Q: What is the target?

A: It is a DUF3892 domain-containing protein from Lactococcus. The site of interest is a helical stretch of its surface, together with neighbouring strands and loops.

Q: Here is the target sequence: MAYRITHIHLSTSPAKSPMQIKEVKLEGGAIETAAEVAYFIGLGCEYYYVSPKGTLSYVESVHQQIKPPYIRSIHRAVGSDELCQLPLF

And here is the starting design, a 93-residue minibinder: SSSRAADALHRIEEGGGEIGIEEAIEAARAFAEVARRGPPERARVVARFFAALARRLSPEDKREFIERVMRPFFEEFRLEVTFEELAEEVLSQ

Backbone model:
Amino acid sequence: MAYRITHIHLSTSPAKSPMQIKEVKLEGGAIETAAEVAYFIGLGCEYYYVSPKGTLSYVESVHQQIKPPYIRSIHRAVGSDELCQLPLF
Amino acid sequence: SSSRAADALHRIEEGGGEIGIEEAIEAARAFAEVARRGPPERARVVARFFAALARRLSPEDKREFIERVMRPFFEEFRLEVTFEELAEEVLSQ
């Protein structure tokens, strides 16, 4: 099953890095932390978002040695990550 | 700022190999809380995670984890059919 991310919650605004995404809101209203999403991706869950242009893009996890993992768009855009452009909550 | 569930899983993933029963119980309880606040279907994902944890336990610890942790969780979320399937898979490995 694929889960749509509709909104993000940032530790600091404006976001300069996807590492600043603390939480996401899913279609239907459920809220998950970025680390939880990252680990659910590792368990085989798929997450996606809809870009401002209406394009679907999947989310990938980035796992770090000591720090909790974070999430980012699989579509590696120049400049800021597309996930950081989602509506804030 | 990070959730207890994510922290517990991070430590388990870094270790690899066989894990202890207490570590598995701690992770399972944290993820049960995630299931309670998540979308309705999230419990099925968490249930599969519990089976994955159980596979990393010793044979004796598998049985304890299945009965003390998995069964109550699957009953809470009305996953009894899924419980029987996953418990059999875990014990066969």
């Amino acid at each position: 099953m694929a889960y749509r991310i509709t909104h993000i919650h940032l530790s600091t605004s404006p976001a300069k890095s996807p590492m600043q995404i603390k939480e996401v809101k899913l279609e239907g209203g459920a809220i998950e932390t970025a680390a939880e999403v990252a680990y659910f991706i590792g368990l085989g869950c798929e997450y996606y978002y809809v870009s401002p242009k209406g394009t679907l893009s999947y989310v990938e996890s980035v796992h770090q040695q000591i720090k909790p993992p974070y999430i980012r768009s699989i579509h590696r855009a120049v400049g800021s990550d597309e996930l950081c452009q989602l509506p804030l909550f | 700022s990070s959730s207890r569930a994510a922290d517990a899983l991070h430590r388990i993933e870094e270790g690899g190999g066989e894990i202890g029963i207490e570590e598995a119980i701690e992770a399972a309880r944290a993820f049960a809380e995630v299931a309670r606040r998540g979308p309705p279907e999230r419990a099925r994902v968490v249930a599969r995670f519990f089976a994955a944890l159980a596979r990393r336990l010793s044979p004796e610890d598998k049985r304890e984890f299945i009965e003390r942790v998995m069964r109550p969780f699957f009953e809470e979320f009305r996953l009894e059919v899924t419980f029987e399937e996953l418990a059999e898979e875990v014990l066969s490995q």

How do they fit together?

A: The starting design has no reliable placement on the target. All structures and outcomes here come from prediction, and none has been measured.

Q: What does A8→L do in the binder's first helix?

A: It ranks worse than the start. Leucine adds hydrophobic bulk, but neither design docks convincingly, so there are no contacts to explain the drop.

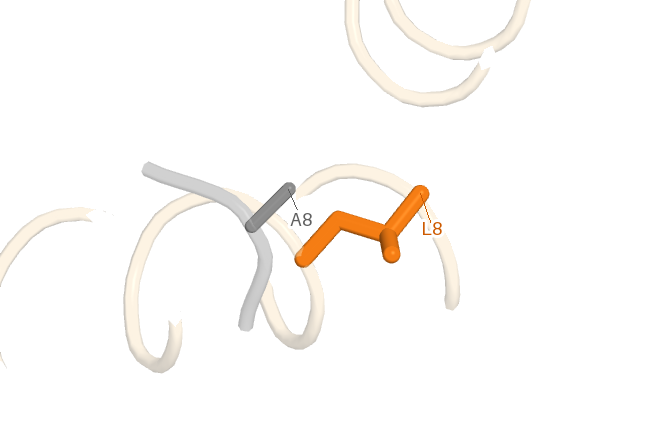
A8→L is shown with the old side chain gray and the new one orange, with no target residue, otherwise blue, near enough to draw. Throughout, dashed lines are the polar contacts of just the one model drawn; only those that persist from model to model count as bonds in the text.

Q: What about E41→Y in a loop, with V45→R in the third helix?

A: This variant is a poorer predicted binder. It trades an acid for an aromatic ring and a small hydrophobic residue for a positive charge. Its placement remains uncertain, as does the cause.

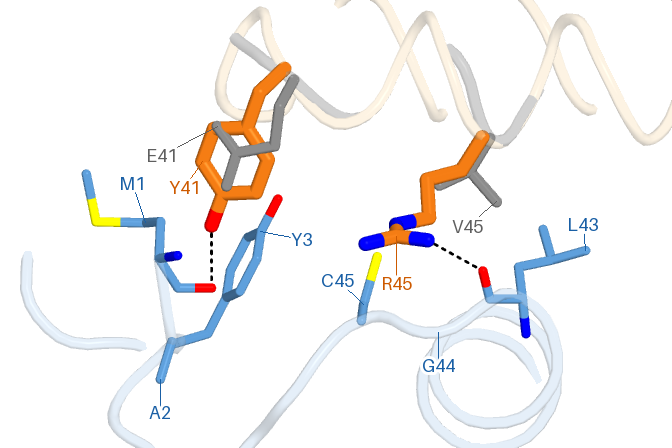
V45→R and E41→Y appear near target Y3, L43 and C45, with the old binder laid onto the new pose.

Q: And R42→W in that loop, with V45→I?

A: The pair is predicted to diminish binding, so the start remains the incumbent. Both positions become more hydrophobic without yielding a dependable pose to interpret.

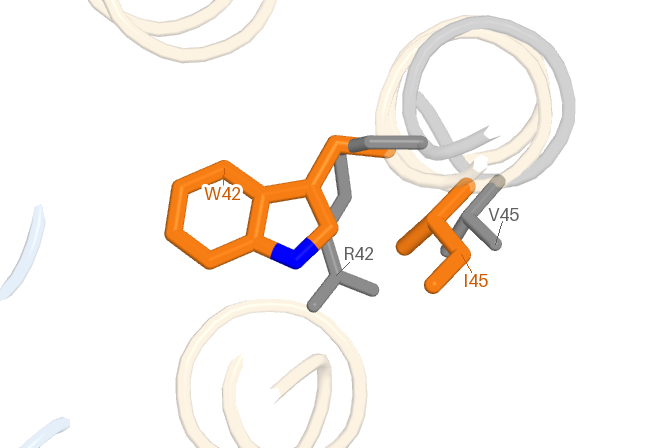
R42→W and V45→I are shown with the old binder laid onto the new pose and no target residue within drawing range.

Q: How does V34→L in the second helix fare alongside E41→L?

A: It ranks better, and both changes are carried forward. A defined interface appears: binder L34 rests against target E36 and F40, and binder L41 also meets target F40. Two leucines around a phenyl ring plausibly suit this patch better than a shorter valine and a charged glutamate, though neither change can be credited alone.

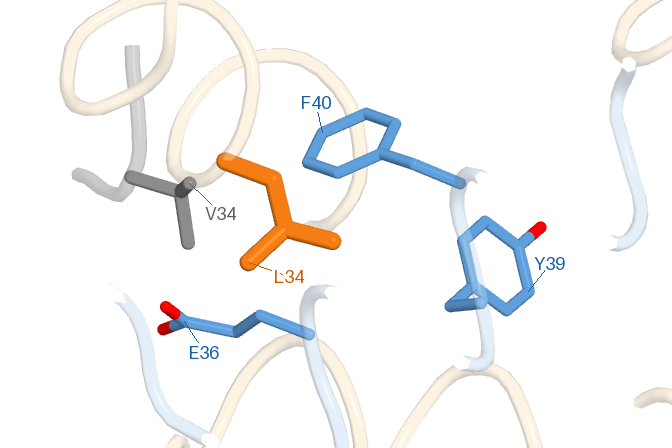
V34→L is shown beside target E36, Y39 and F40.

Q: What follows from E13→Q in the first helix and F31→V in the second?

A: The variant is predicted to bind far more weakly. In the incumbent, binder E13 lies against target Y39 and hydrogen-bonds to it, while binder F31 spans target Y39, F40 and L43. The variant has no reliable pose. Glutamine may be a weaker partner for the tyrosine, and valine probably cannot fill the ring's space.

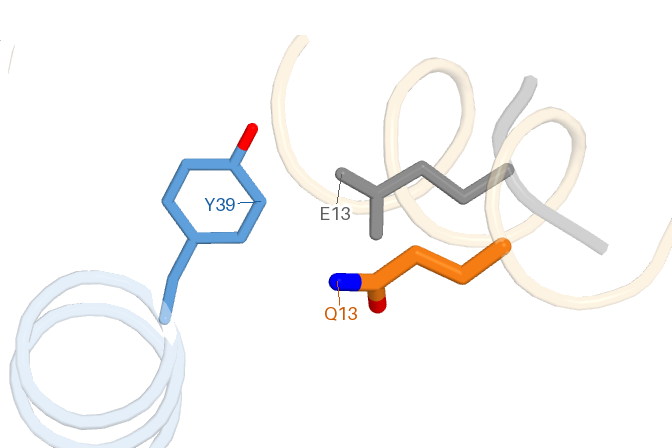
E13→Q appears beside target Y39, with the variant laid onto the earlier design's pose.

Q: What about L9→R alone, in the first helix?

A: It ranks far worse. Binder L9 leans on target Y39, and with arginine there the docking becomes uncertain. This isolated change suggests that the spot beside the ring favors a nonpolar side chain over a long, charged one.

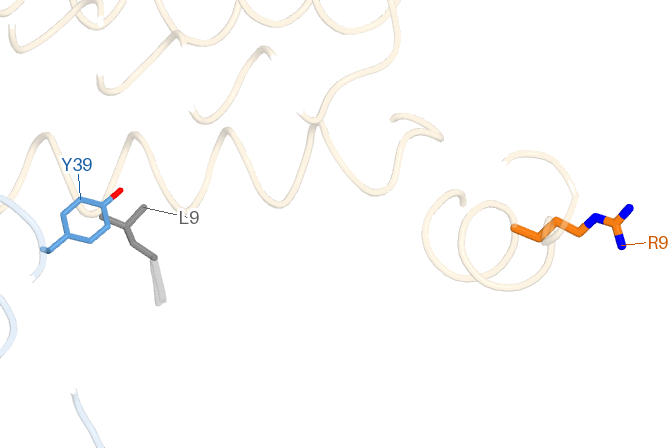
L9→R appears beside target Y39, with the variant overlaid on the earlier design's pose.

Q: Suppose F31→Y comes with F49→I in the third helix?

A: That makes a much poorer predicted binder, with no clear placement. Both binder phenylalanines touch target L43 in the incumbent, and F31 also reaches target Y39 and F40. The added hydroxyl may be costly to bury, or isoleucine may cover the patch less well.

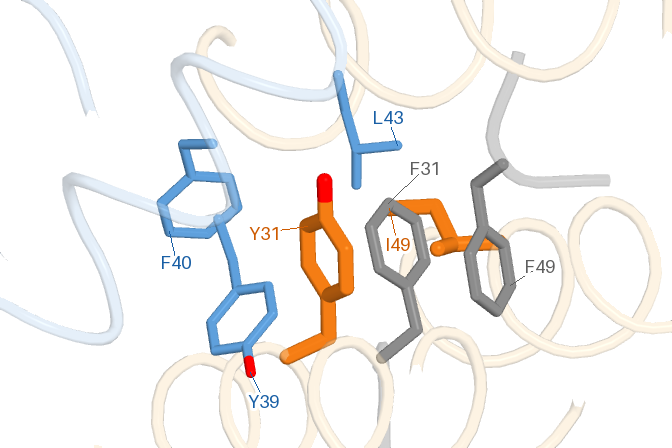
F31→Y and F49→I are shown with target Y39, F40 and L43.

Q: What does P39→V do in the loop after the binder's second helix?

A: It is predicted to diminish binding. Binder P39 nestles against target Y3 and L26, whereas the valine variant cannot be placed with confidence. Both residues are nonpolar, so proline's shape or its restraint on the backbone is probably what matters.

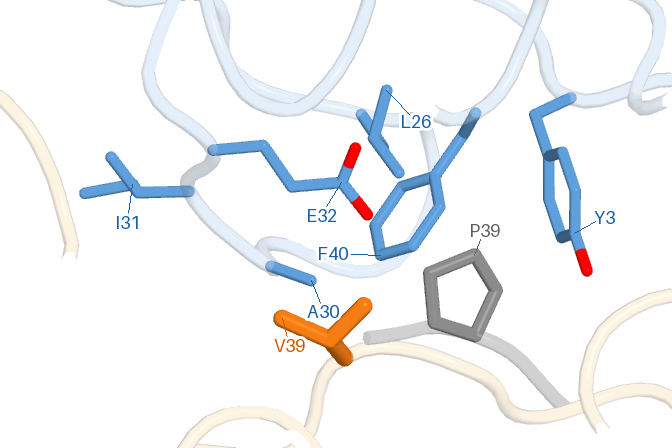
P39→V is shown among target residues including Y3, L26 and F40.

Q: How about E13→F with L34→W?

A: It ranks worse, and its pose is unresolved. Phenylalanine cannot reproduce the hydrogen bond from binder E13 to target Y39. Tryptophan may also be too large for the place binder L34 occupies against target E36 and F40.

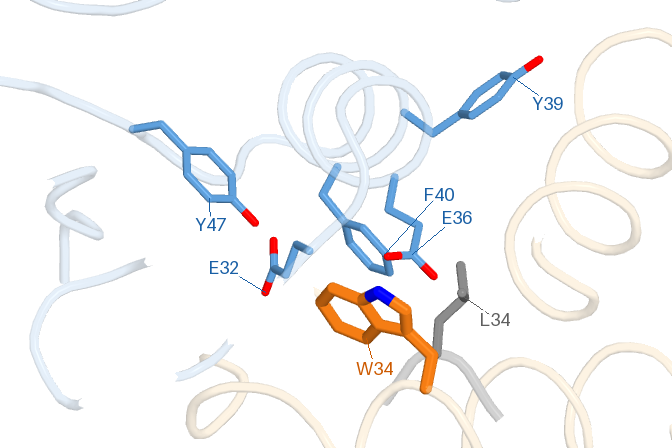
L34→W is shown with target residues including E36, Y39 and F40.

Q: And R48→G with F49→L, neighbours in the third helix?

A: This variant is predicted to bind much more weakly. Both original residues lie against target L43, and binder R48 also hydrogen-bonds to its backbone. No trustworthy pose survives the changes. Glycine removes a side chain and may loosen the helix, while leucine lacks phenylalanine's broad face.

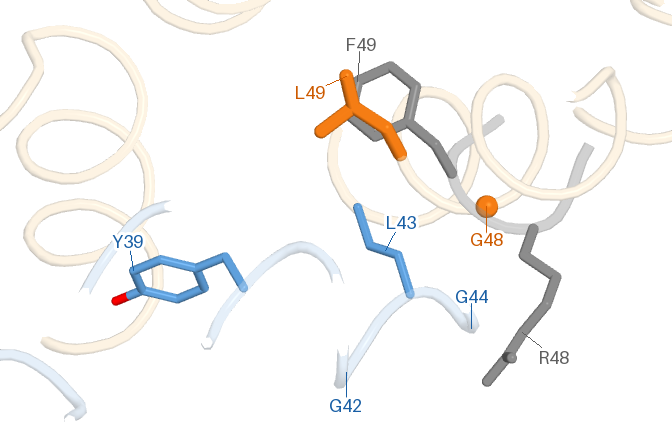
R48→G and F49→L appear beside target Y39, G42, L43 and G44.

Q: What does V81→I do, in a loop late in the binder's chain?

A: It ranks about the same, and the incumbent stays. Neither residue keeps a lasting contact with the target, which fits the lack of effect from a conservative swap.

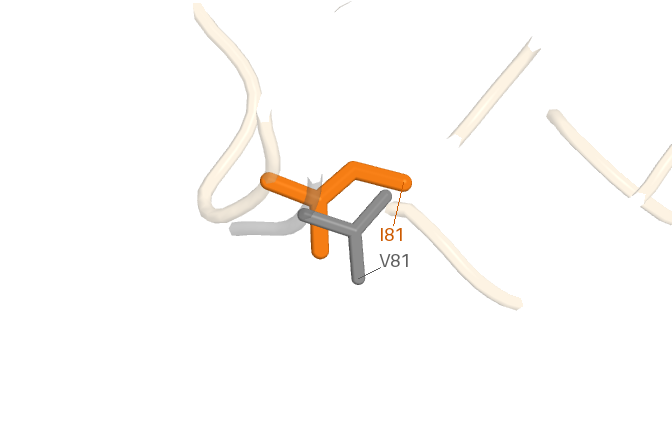
V81→I is shown with no target residue close enough to draw.

Q: What about H10→Y in the first helix?

A: It is a far better predicted binder and becomes the incumbent. The histidine has no persistent contact. Binder Y10 settles against target A35, Y39, H63 and P69, and hydrogen-bonds to the backbone of target A35 and Y39. Tyrosine's longer reach probably lets it do both jobs, burying its ring while its hydroxyl finds polar partners. Here the gain belongs to a single change.

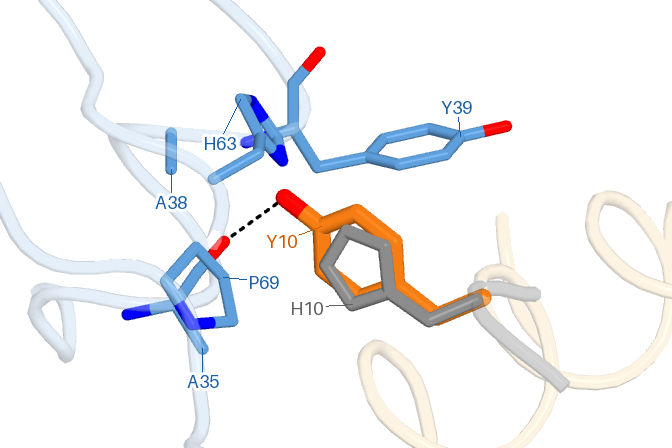
H10→Y is shown with target A35, A38, Y39, H63 and P69.

Q: How do S3→A, near the binder's amino terminus, and F49→R fare?

A: Together they rank worse. Binder S3 touches target T33 and E36 and hydrogen-bonds to the latter, all of which alanine gives up. Binder R49 still meets target L43, but replaces phenylalanine's packing against target Y39 with a hydrogen bond.

Other contacts shift too. Binder R42 gains a salt bridge to target E32 and contact with target Y3 and F40, while binder F31 loses target F40 and L43, and binder L41 loses target F40. The new interactions apparently fail to repay the lost hydrophobic packing.

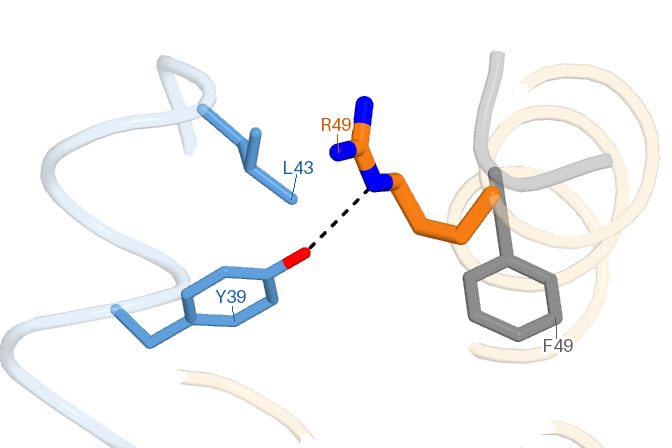
F49→R appears beside target Y39 and L43, with the old binder laid onto the new pose.

Q: And I25→A in the second helix, with A52→K in the third?

A: The pair is predicted to boost binding, and both changes join the incumbent. Binder position 25 has no stable target contact before or after. Binder A52 has none either, and K52 only grazes target L43, so the contacts do not explain the gain.

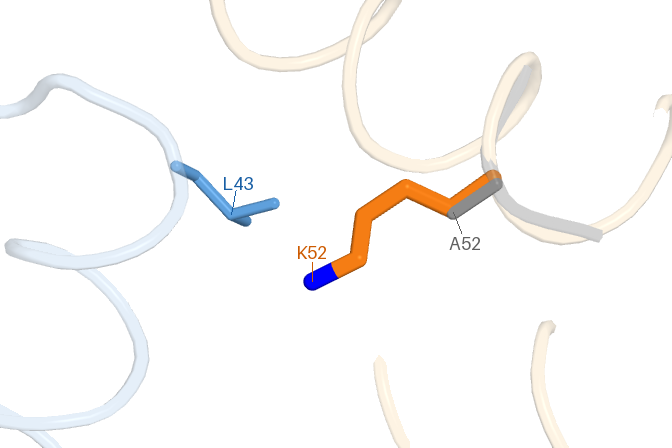
A52→K is shown beside target L43.

Q: What happens with L9→F and Y10→E?

A: The variant ranks far worse. Binder F9 retains leucine's contact with target Y39, but E10 keeps none of tyrosine's packing or hydrogen bonds. Binder F31 also loses target Y39 and L43, although binder K52 now rests on that leucine. Losing the tyrosine is the likeliest cause, given its earlier effect alone, but the bulkier F9 may contribute.

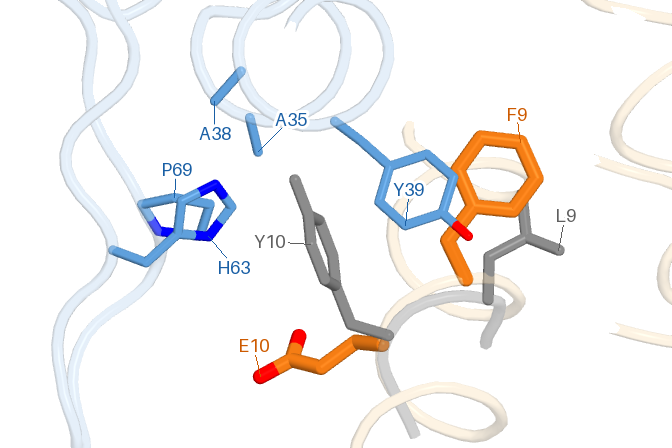
Y10→E and L9→F are shown with target A35, A38, Y39, H63 and P69.

Q: What about A6→D in the first helix, with P39→L?

A: It is a much poorer predicted binder, lacking a dependable pose. Binder A6 fits against target A35 and E36, where aspartate would put one negative charge beside another. Leucine meanwhile replaces the proline that meets target Y3 and L26. Either change could be responsible.

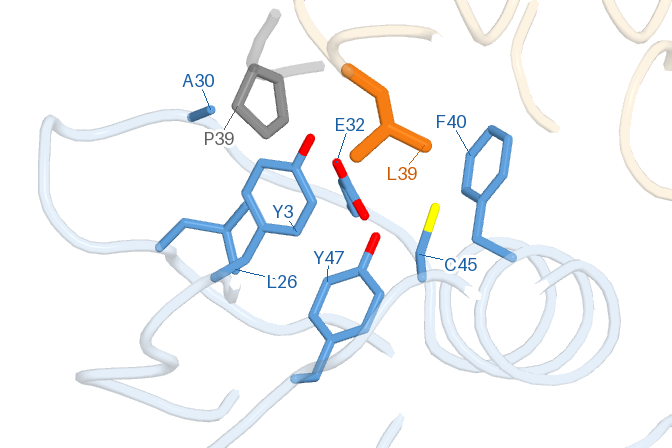
P39→L is shown among target residues including Y3, L26 and F40.

Q: How does S3→G do with L41→F?

A: It is predicted to bind far more weakly, and its docking is uncertain. Glycine lacks the hydroxyl that binder S3 can offer target E36. Binder L41 sits against target F40, where a larger, stiffer ring may fit poorly, but the two effects cannot be separated.

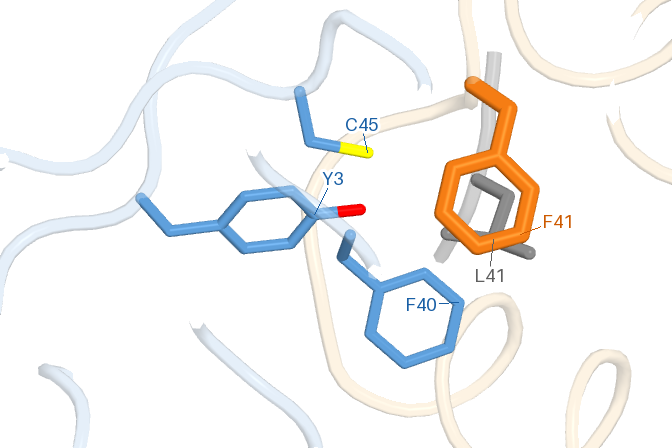
L41→F is shown beside target Y3, F40 and C45.

Q: And S1→R with S3→Y, at the binder's amino terminus?

A: These changes are predicted to diminish binding. Binder S1 and S3 hydrogen-bond to target K22 and E36, respectively. Both bonds disappear, leaving the arginine just brushing target E23 and the tyrosine skimming target T33 and E36. Small polar residues seem to suit this edge better.

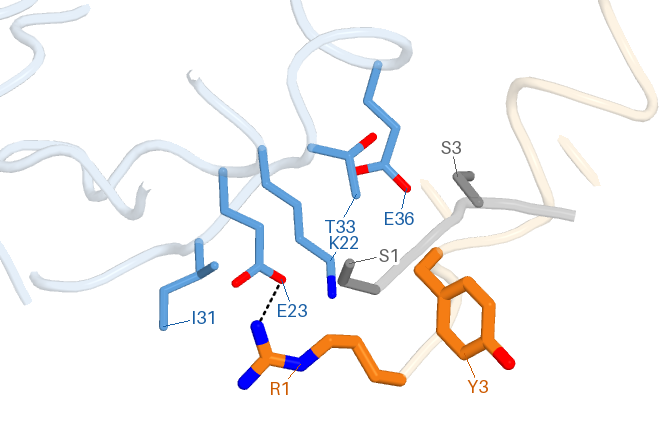
S3→Y and S1→R appear with target residues including K22, E23, T33 and E36.

Q: What do V45→M and R48→K do in the third helix?

A: The variant ranks far worse and has no settled placement. In the incumbent, binder V45 touches target L43 and C45, and binder R48 lies along target L43. Methionine may crowd the valine's space, while lysine keeps the charge but lacks arginine's flat tip.

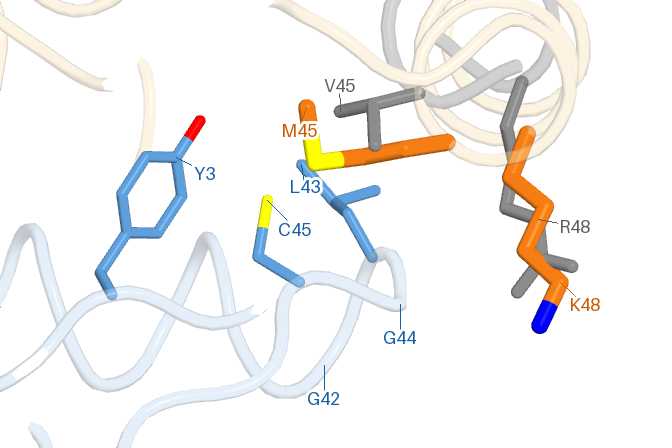
V45→M and R48→K are shown near target Y3, L43 and C45.

Q: Which design comes out best overall?

A: The incumbent carrying H10→Y, I25→A, V34→L, E41→L and A52→K. It ranks far better than the start and has a confidently predicted interface.

Its sequence is: SSSRAADALYRIEEGGGEIGIEEAAEAARAFAELARRGPPLRARVVARFFAKLARRLSPEDKREFIERVMRPFFEEFRLEVTFEELAEEVLSQ

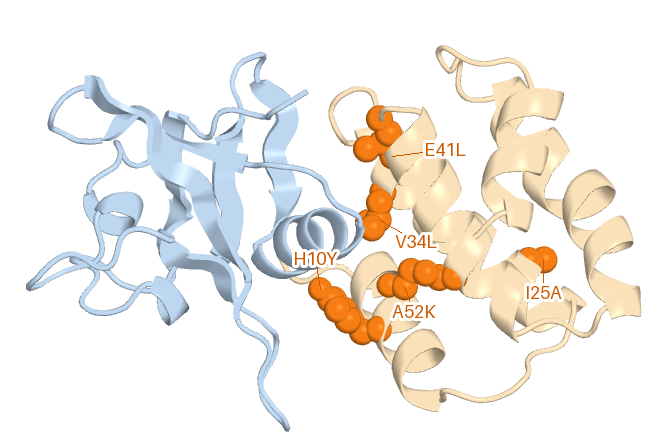
The whole final complex shows the target in pale blue and the binder in pale orange, with side chains that differ from the start as orange spheres.

Q: What does this target want from a binder?

A: The predictions favor a closely fitted hydrophobic surface over target Y39, F40 and L43. The binder supplies it with phenylalanines at 31 and 49, leucines at 9, 34 and 41, and a compact valine at 45, with R48 alongside. Single changes give the clearest support to binder Y10, which combines ring packing with hydrogen bonds to the target backbone, to binder L9, and to binder P39 against target Y3 and L26.

Around that core, they favor polar partners: binder E13 for target Y39, binder S1 for target K22, and binder S3 and R37 for target E36, the arginine through a salt bridge. A small, uncharged residue appears to suit binder position 6.

They disfavor arginine at binder position 9 and replacing the proline at 39. On the less direct evidence of paired changes, they also discourage acids at 6 and 10, giving up the phenylalanines at 31 and 49 or the arginine at 48, and extra bulk at 34, 41, 45 or the amino terminus.